Designing a minibinder against Pseudomonas tremae integrase

The target was the integrase of Pseudomonas tremae, possibly a single domain of it: MRTVAPSALDVMIALHACDIATDYAIHMGIRSGASIIMCSPCCHKQIRQQIQSPALLKPMLQYGLHMGQQAEMVTDSLRALLLEACGYETKVFEFISLEHTNKNKMILAVKCAEPVNPDLLIARIQELKTFYGISEQCLETLLRADGFIG

The starting binder was: EIVPEIVPIVEEAKSLEELIERLLEFAAGYPHPAAIVGLRSNGEVVLYYFDDDGRELREEIVLRR

Predicted structure:
């Protein structure tokens, strides 16, 4: 097919899609040609199960909340870097709801006219994965299978 | 899966900015999967959900506004 059928998109929005569901939504947005991708991820189970943190960090990570926050930061940083490698400019920020603020992080990706060199971004992605002992991140797997990254 | 409350938000919003704001506000109150939404340039809205094994986006539901 000459285009991304069955759905060409201008905007993809994934709100509180849990764990790897966020990655599938981001990937769908990328392969559908979306100029804007927004996600507010809910949980980060895939990465949390793989993280091998240095023993130095034990006093910080002995609390389950902090373990979850580490997994969140690592996962969403990998997602932002992967989006940038696909030609998006990204921002990661918080928004505040009057009723519920626990999961208020947003990743916003806007297609960039002059994208950053993906080789540098891929190197940074690999460095982060190596530091934490991460072997697989779902969005990366999907992008490599489709040839969107090398 | 599609949360039923998303449909009125999509149908009632009068601009992309309003749609995003209302979806963000809705999602802030729901810790479980809330919405996977695609917007086409012709104004059609696509809602996505996962199959039973949670591995693929399976069906899209197109809503007109």
């Amino acid at each position: 097919m000459r285009t991304v059928a069955p759905s060409a998109l201008d905007v993809m929005i994934a709100l509180h899609a849990c764990d790897i569901a966020t990655d599938y939504a981001i990937h769908m947005g990328i392969r559908s040609g979306a100029s804007i991708i927004m996600c507010s991820p809910c949980c980060h189970k895939q990465i949390r199960q793989q993280i091998q943190s240095p023993a130095l960090l034990k006093p910080m990570l002995q609390y389950g909340l902090h373990m979850g926050q580490q997994a969140e930061m690592v996962t969403d940083s990998l997602r932002a870097l992967l989006l940038e490698a696909c030609g998006y400019e990204t921002k990661v920020f918080e928004f505040i709801s009057l009723e519920h603020t626990n999961k208020n992080k947003m990743i916003l990706a806007v297609k960039c006219a002059e994208p950053v060199n993906p080789d540098l971004l891929i190197a940074r992605i690999q460095e982060l994965k190596t530091f934490y002992g991460i072997s697989e991140q779902c969005l990366e797997t999907l992008l490599r299978a489709d040839g969107f990254i090398g | 899966e599609i949360v039923p409350e998303i449909v009125p938000i999509v149908e009632e919003a009068k601009s992309l900015e309003e749609l995003i704001e209302r979806l963000l506000e809705f999602a802030a109150g729901y810790p479980h999967p809330a919405a996977i939404v695609g917007l086409r340039s012709n104004g059609e809205v696509v809602l996505y959900y996962f199959d039973d094994d949670g591995r693929e986006l399976r069906e899209e539901i197109v809503l007109r506004r």

Nothing here was measured, and every structure and effect on binding is a prediction.

The first design made the change V37->A in the binder's first strand, where the valine formed a backbone hydrogen bond with target I13. In predicted binding, this made it inferior to the starting sequence, which remained the template for further changes. The binder could no longer be placed reliably on the target. Alanine favors strands less than valine, so it may have weakened this pairing edge.

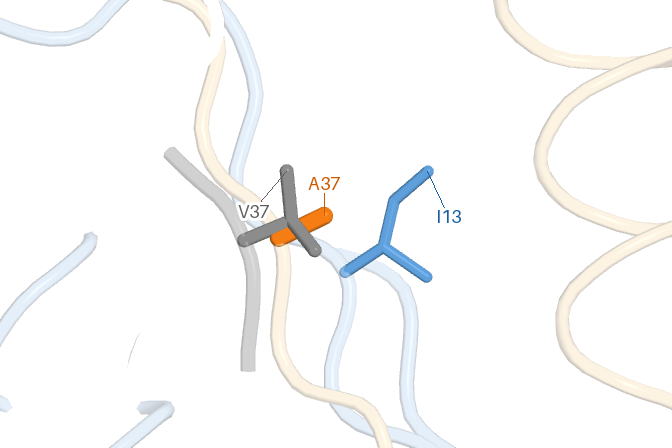
V37->A beside target I13, with the old side chain gray, the new one orange and target residues blue. These views use one predicted model apiece and draw its polar contacts as dashes; the discussion ignores those that don't recur across predictions.

E25->Q altered a glutamate in the binder's second helix that hydrogen-bonded to target S97. Predicted affinity was about preserved, and the template stayed. The glutamine only grazed S97, suggesting that the bond contributed little.

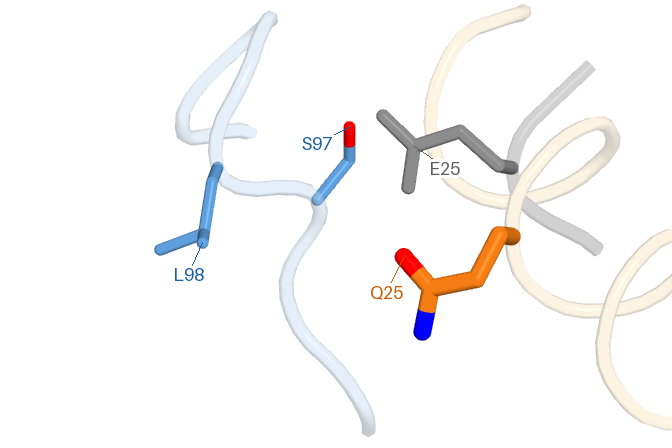
E25->Q beside target S97 and L98.

A35->L/Y48->F/F50->W changed three binder residues. A35 paired with the backbone of target L15, Y48 lay against target M12 and M28, and F50 against target A21 and Y24. The prediction was a better binder, which became the template. L35 kept the pairing and added side-chain contact with L15, F48 met target L9 and M12, and W50 rested on Y24. Greater hydrophobic coverage probably helped, though no single change could be credited.

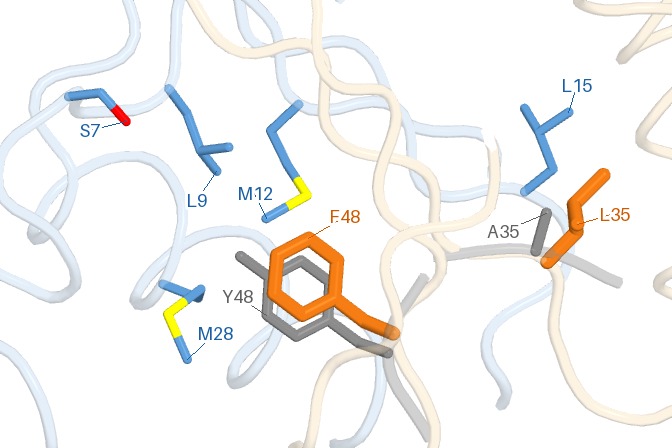
Y48->F and A35->L among target S7, L9, M12, L15 and M28.

L24->V/L39->E replaced two binder leucines. L24 touched target L15, F95 and M106, while L39 lay on target V11 and paired with the backbone of D10 and V11. Predicted binding was inferior to the template's, and the design was dropped. The shorter V24 reached only L15, and E39 kept the pairing but lost the side-chain contact. Either loss of hydrophobic packing could have been responsible.

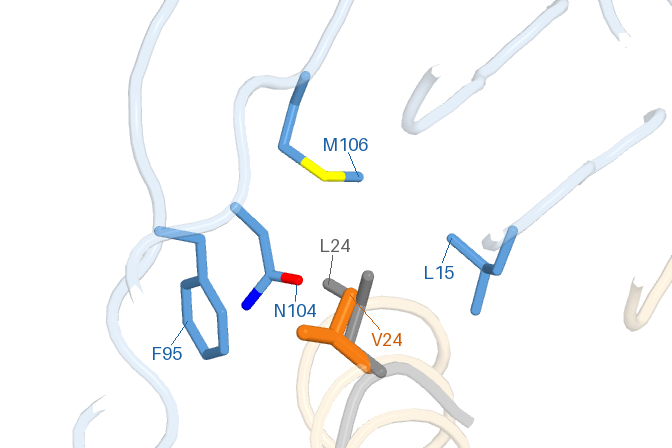
L24->V facing target L15, F95, N104 and M106.

G29->A added a methyl group in the binder's second helix, where the glycine had brushed target H100. Computed affinity climbed, and this became the template. A29 made no lasting target contact in this model. Binder S41 gained a hydrogen bond to target D10, while binder E25 lost its bonds to target S97, L98 and E99. Alanine may simply have steadied the helix.

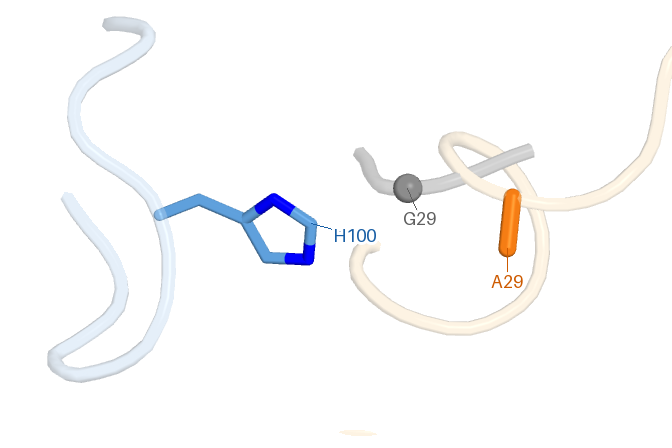
G29->A near target H100.

H32->G removed a binder loop side chain with no persistent target contact. The result was a better predicted binder and a new template. G32 also stayed clear of the target, but binder W50 now reached target I20, and binder L57 reached target A25. Perhaps glycine's flexibility let the loop settle more easily.

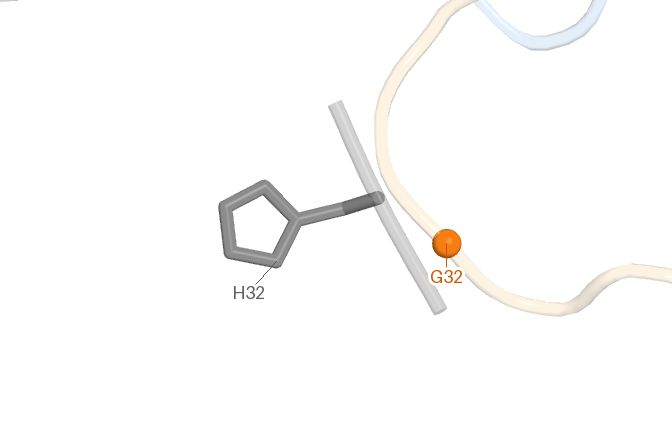
H32->G, with no target residue close enough to draw.

A27->L/L35->E changed two binder residues that lay against target L15. A27 also hydrogen-bonded through its backbone to target H16, and L35 paired with the L15 backbone. Predicted binding was far inferior, so the template stood. The binder moved, with L27 contacting target I13, L15, M38 and M106, while E35 kept only the pairing. Added bulk, a charge beside a hydrophobic patch, or both may have displaced it.

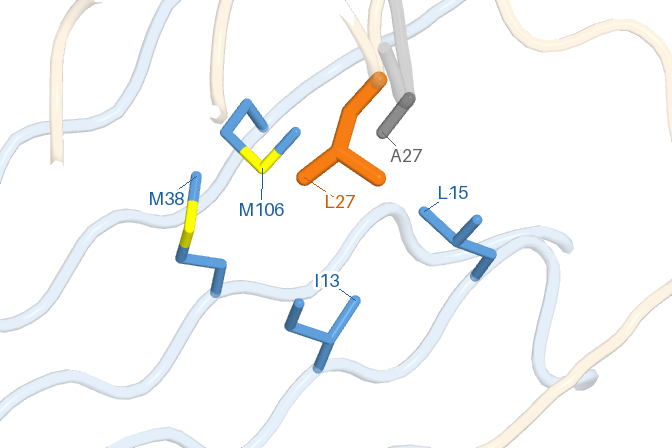
A27->L among target I13, L15, M38 and M106, with the old binder laid onto the new pose.

R55->H altered a binder loop residue resting on target I20. Modelled affinity held about level, and the template was kept. Histidine touched I20 too, so that contact apparently did not require arginine.

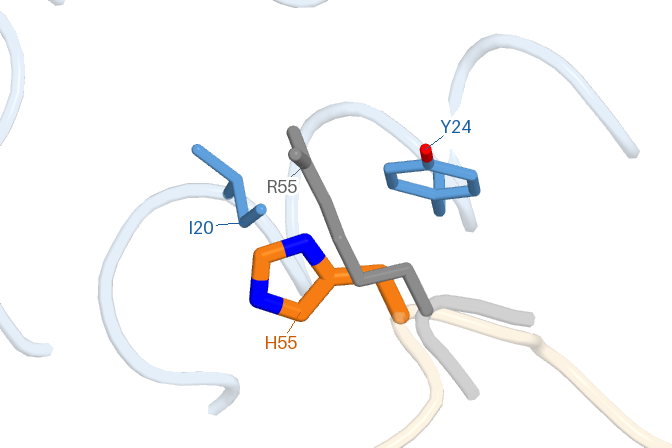
R55->H near target I20 and Y24.

A29->T replaced the binder alanine that by now sat against target H100. This gave a worse predicted binder and was not kept. Threonine lost that contact, and binder W50 and L57 left target I20 and A25, respectively. Its branched side chain probably suited the helix less well.

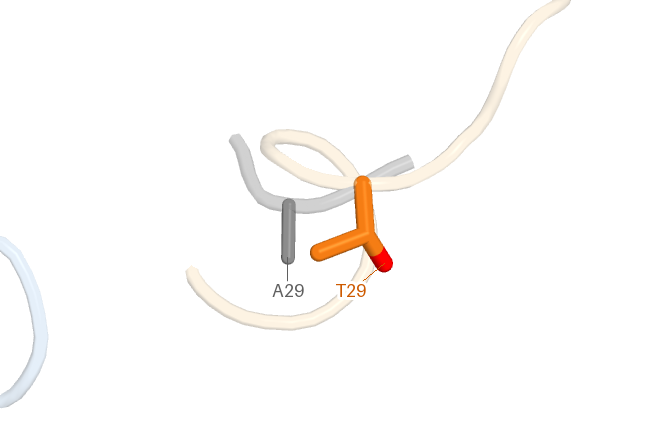
A29->T, with the old binder laid onto the new pose and no target residue close enough to draw.

In E21->R/V37->A/R55->Q, binder E21 had skimmed target F95, V37 had paired with target I13, and R55 had touched target I20. The design was predicted to be inferior to the template and was set aside. A37 still paired, but R21 and Q55 held no target contact, and the binder slid, taking its L24 off target L15 and F95. V37->A was a plausible cause, given its earlier effect, but was not isolated here.

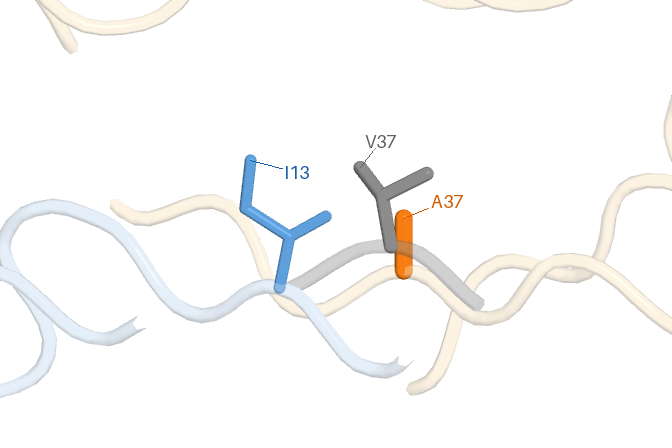
V37->A beside target I13.

A29->R put a long, charged side chain where the binder's alanine met target H100. Predicted affinity slipped, and the template stayed. Arginine only brushed target E99, and binder W50 and L57 again lost target I20 and A25. Since arginine is comfortable in helices, this position seemed to prefer a small side chain as well as a helix-forming one.

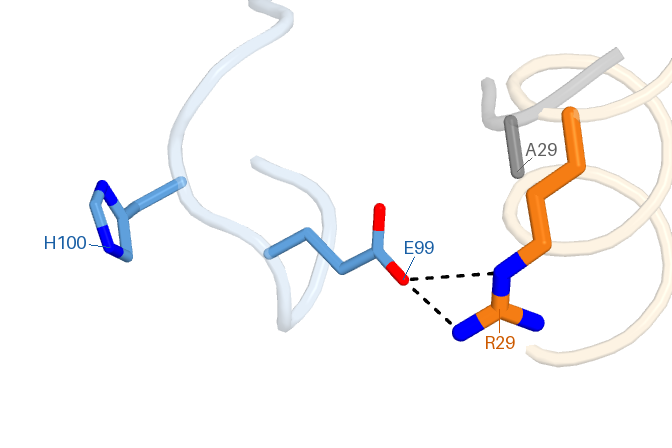
A29->R near target E99 and H100.

L35->R replaced the binder leucine that both paired with and leaned on target L15. The prediction was a worse binder, which was discarded. Arginine kept both interactions, but the binder shifted and its L24 left target L15 and F95. Together with the glutamate design, this suggested that charge of either sign fits poorly here.

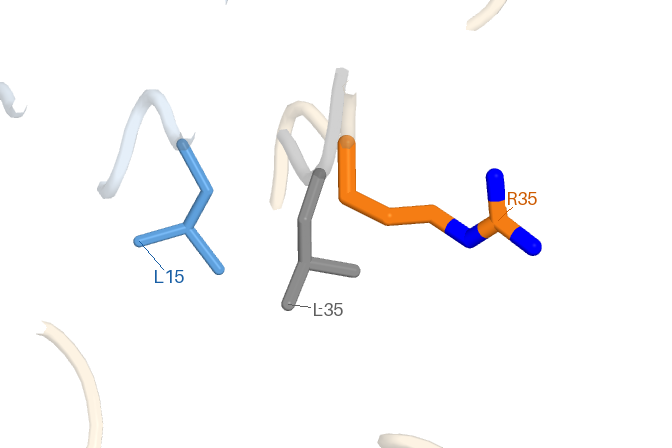
L35->R beside target L15.

R40->K/L57->P changed binder R40, which touched target S7, and binder L57, which lay across target Y24, A25 and M28. Predicted binding was superior, making this the template. K40 reached target L9 as well as S7, and binder S41 gained target A8. P57 kept only M28, while binder W50 left target I20 and A21 for A25 and M28. The tryptophan may have filled space the leucine vacated, but the two changes were not tested separately.

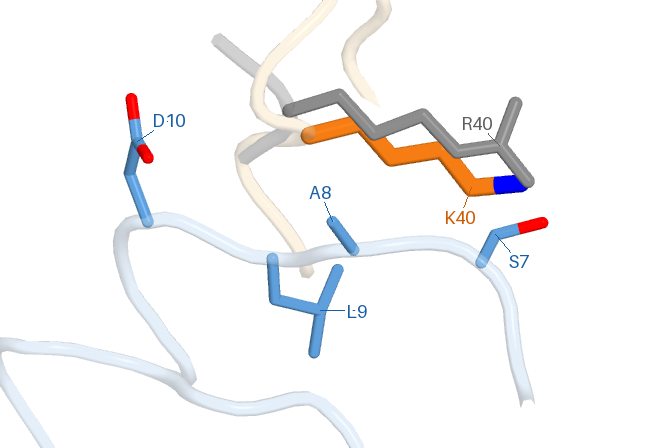
R40->K near target S7, A8, L9 and D10.

In A34->P/V37->A/Y49->R, binder A34 had touched target A17, V37 had paired with target I13, and Y49 had no regular target contact. Computed affinity fell sharply, and the template stood. P34 met target H16 instead, A37 still paired, and R49 stayed off the target. The binder was displaced, its I20 losing target I13 and M38. Proline may have strained the entry to an already weakened strand, though the causes could not be separated.

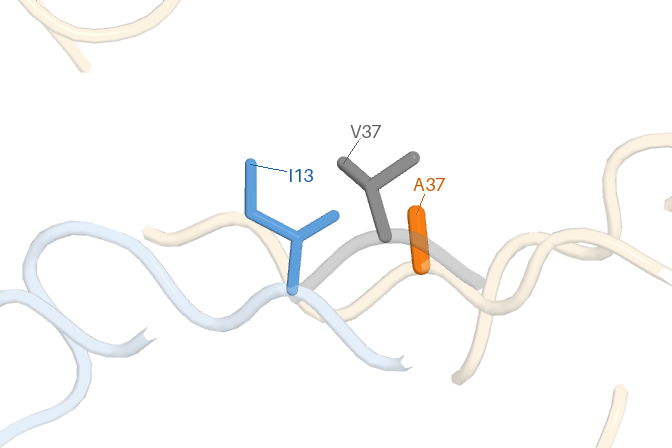
V37->A beside target I13.

V37->A was then made alone on the current template, where the valine still paired with target I13. It yielded a worse predicted binder and was dropped. The backbone bond survived, but the binder repositioned, pulling its I20 and L23 off I13. Valine's side chain therefore probably supported the fold that presents helix and strand together.

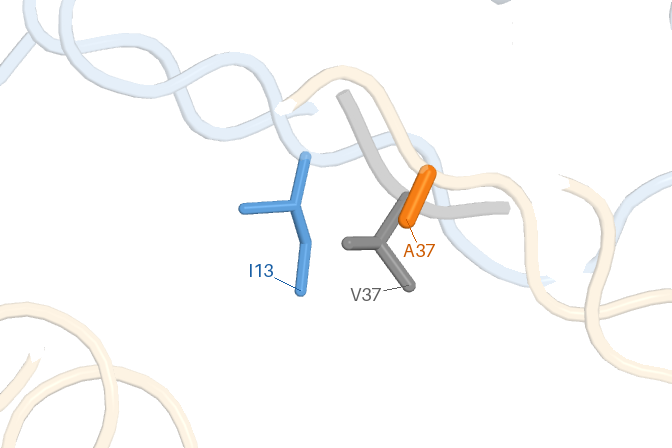
V37->A next to target I13.

S41->L replaced a binder loop serine that touched target A8, paired with its backbone and hydrogen-bonded to target D10. Predicted binding was far inferior, and the template was retained. Leucine touched D10 and bonded to it through the backbone, but lost A8, and the binder moved. This site likely needed a small polar residue able to offer the aspartate a hydroxyl.

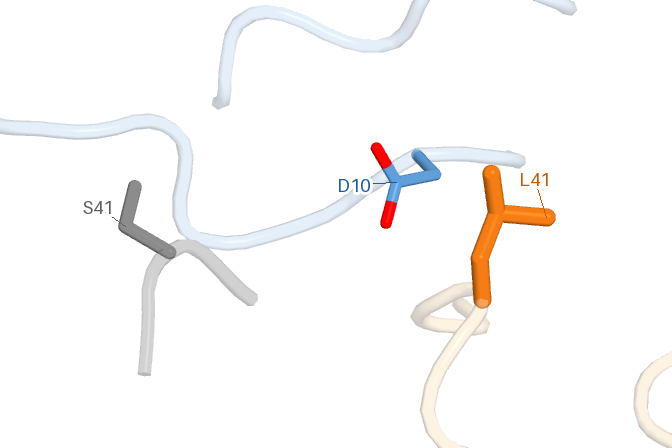
S41->L beside target D10, with the old binder laid onto the new pose.

I61->E altered a residue in the binder's third strand that had no sustained target contact. Modelled affinity dropped steeply, and the change was not kept. E61 did not engage the target either, and the scattered losses, including binder L24 from target N104, did not explain so large an effect. The charge may have disturbed the binder's own hydrophobic packing.

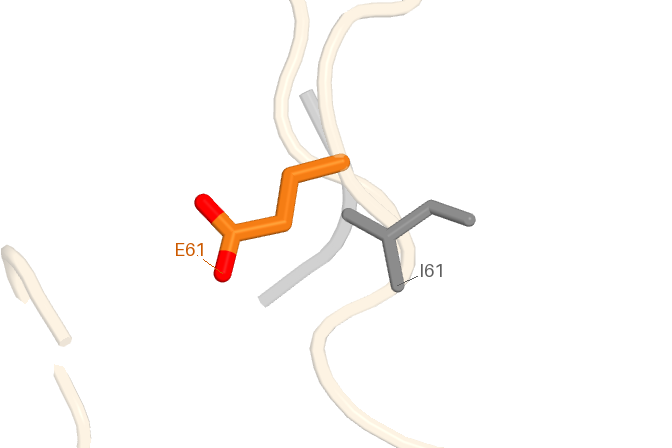
I61->E, with no target residue close enough to draw.

The best design overall carried G29->A/H32->G/A35->L/R40->K/Y48->F/F50->W/L57->P. It was predicted to bind far better than the start, with a confidently modelled interface.

Its sequence was: EIVPEIVPIVEEAKSLEELIERLLEFAAAYPGPALIVGLKSNGEVVLFYWDDDGREPREEIVLRR

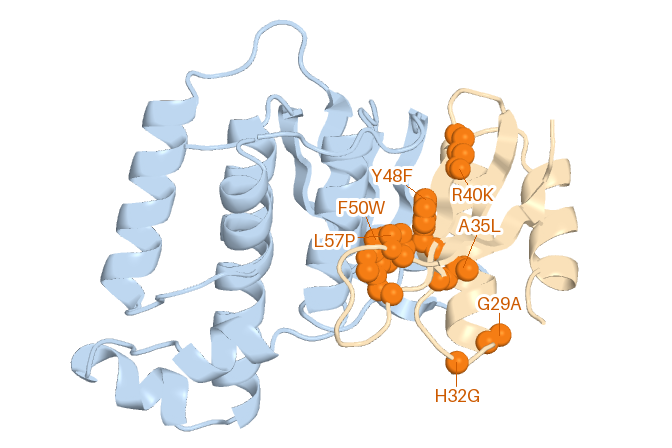
The final complex, with the target pale blue, the binder pale orange and side chains that differ from the start as orange spheres.

The predictions favor a binder strand, through L35, V37 and L39, that pairs with the target's backbone from D10 to L15. They favor leucine at 35, valine at 37 and a small polar serine at 41 to engage target A8 and D10. In the best model, hydrophobic binder residues I20, L23 and L24 covered target I13, L15, M38, F95 and M106, while the aromatic F48 and W50 covered target L9, M12, Y24, A25 and M28. Binder R55 and E56 formed salt bridges with target D146 and R31, although the value of these was not tested.

Elsewhere in the binder, the predictions favor alanine at 29, glycine at 32 and isoleucine at 61, and they tolerated glutamine at 25 and histidine at 55. They argue against alanine at 37, charge at 35 or 61, and larger side chains at 29 or 41. Shortening 24, charging 39, enlarging 27 and placing proline at 34 also look risky, though each was tried only alongside other changes.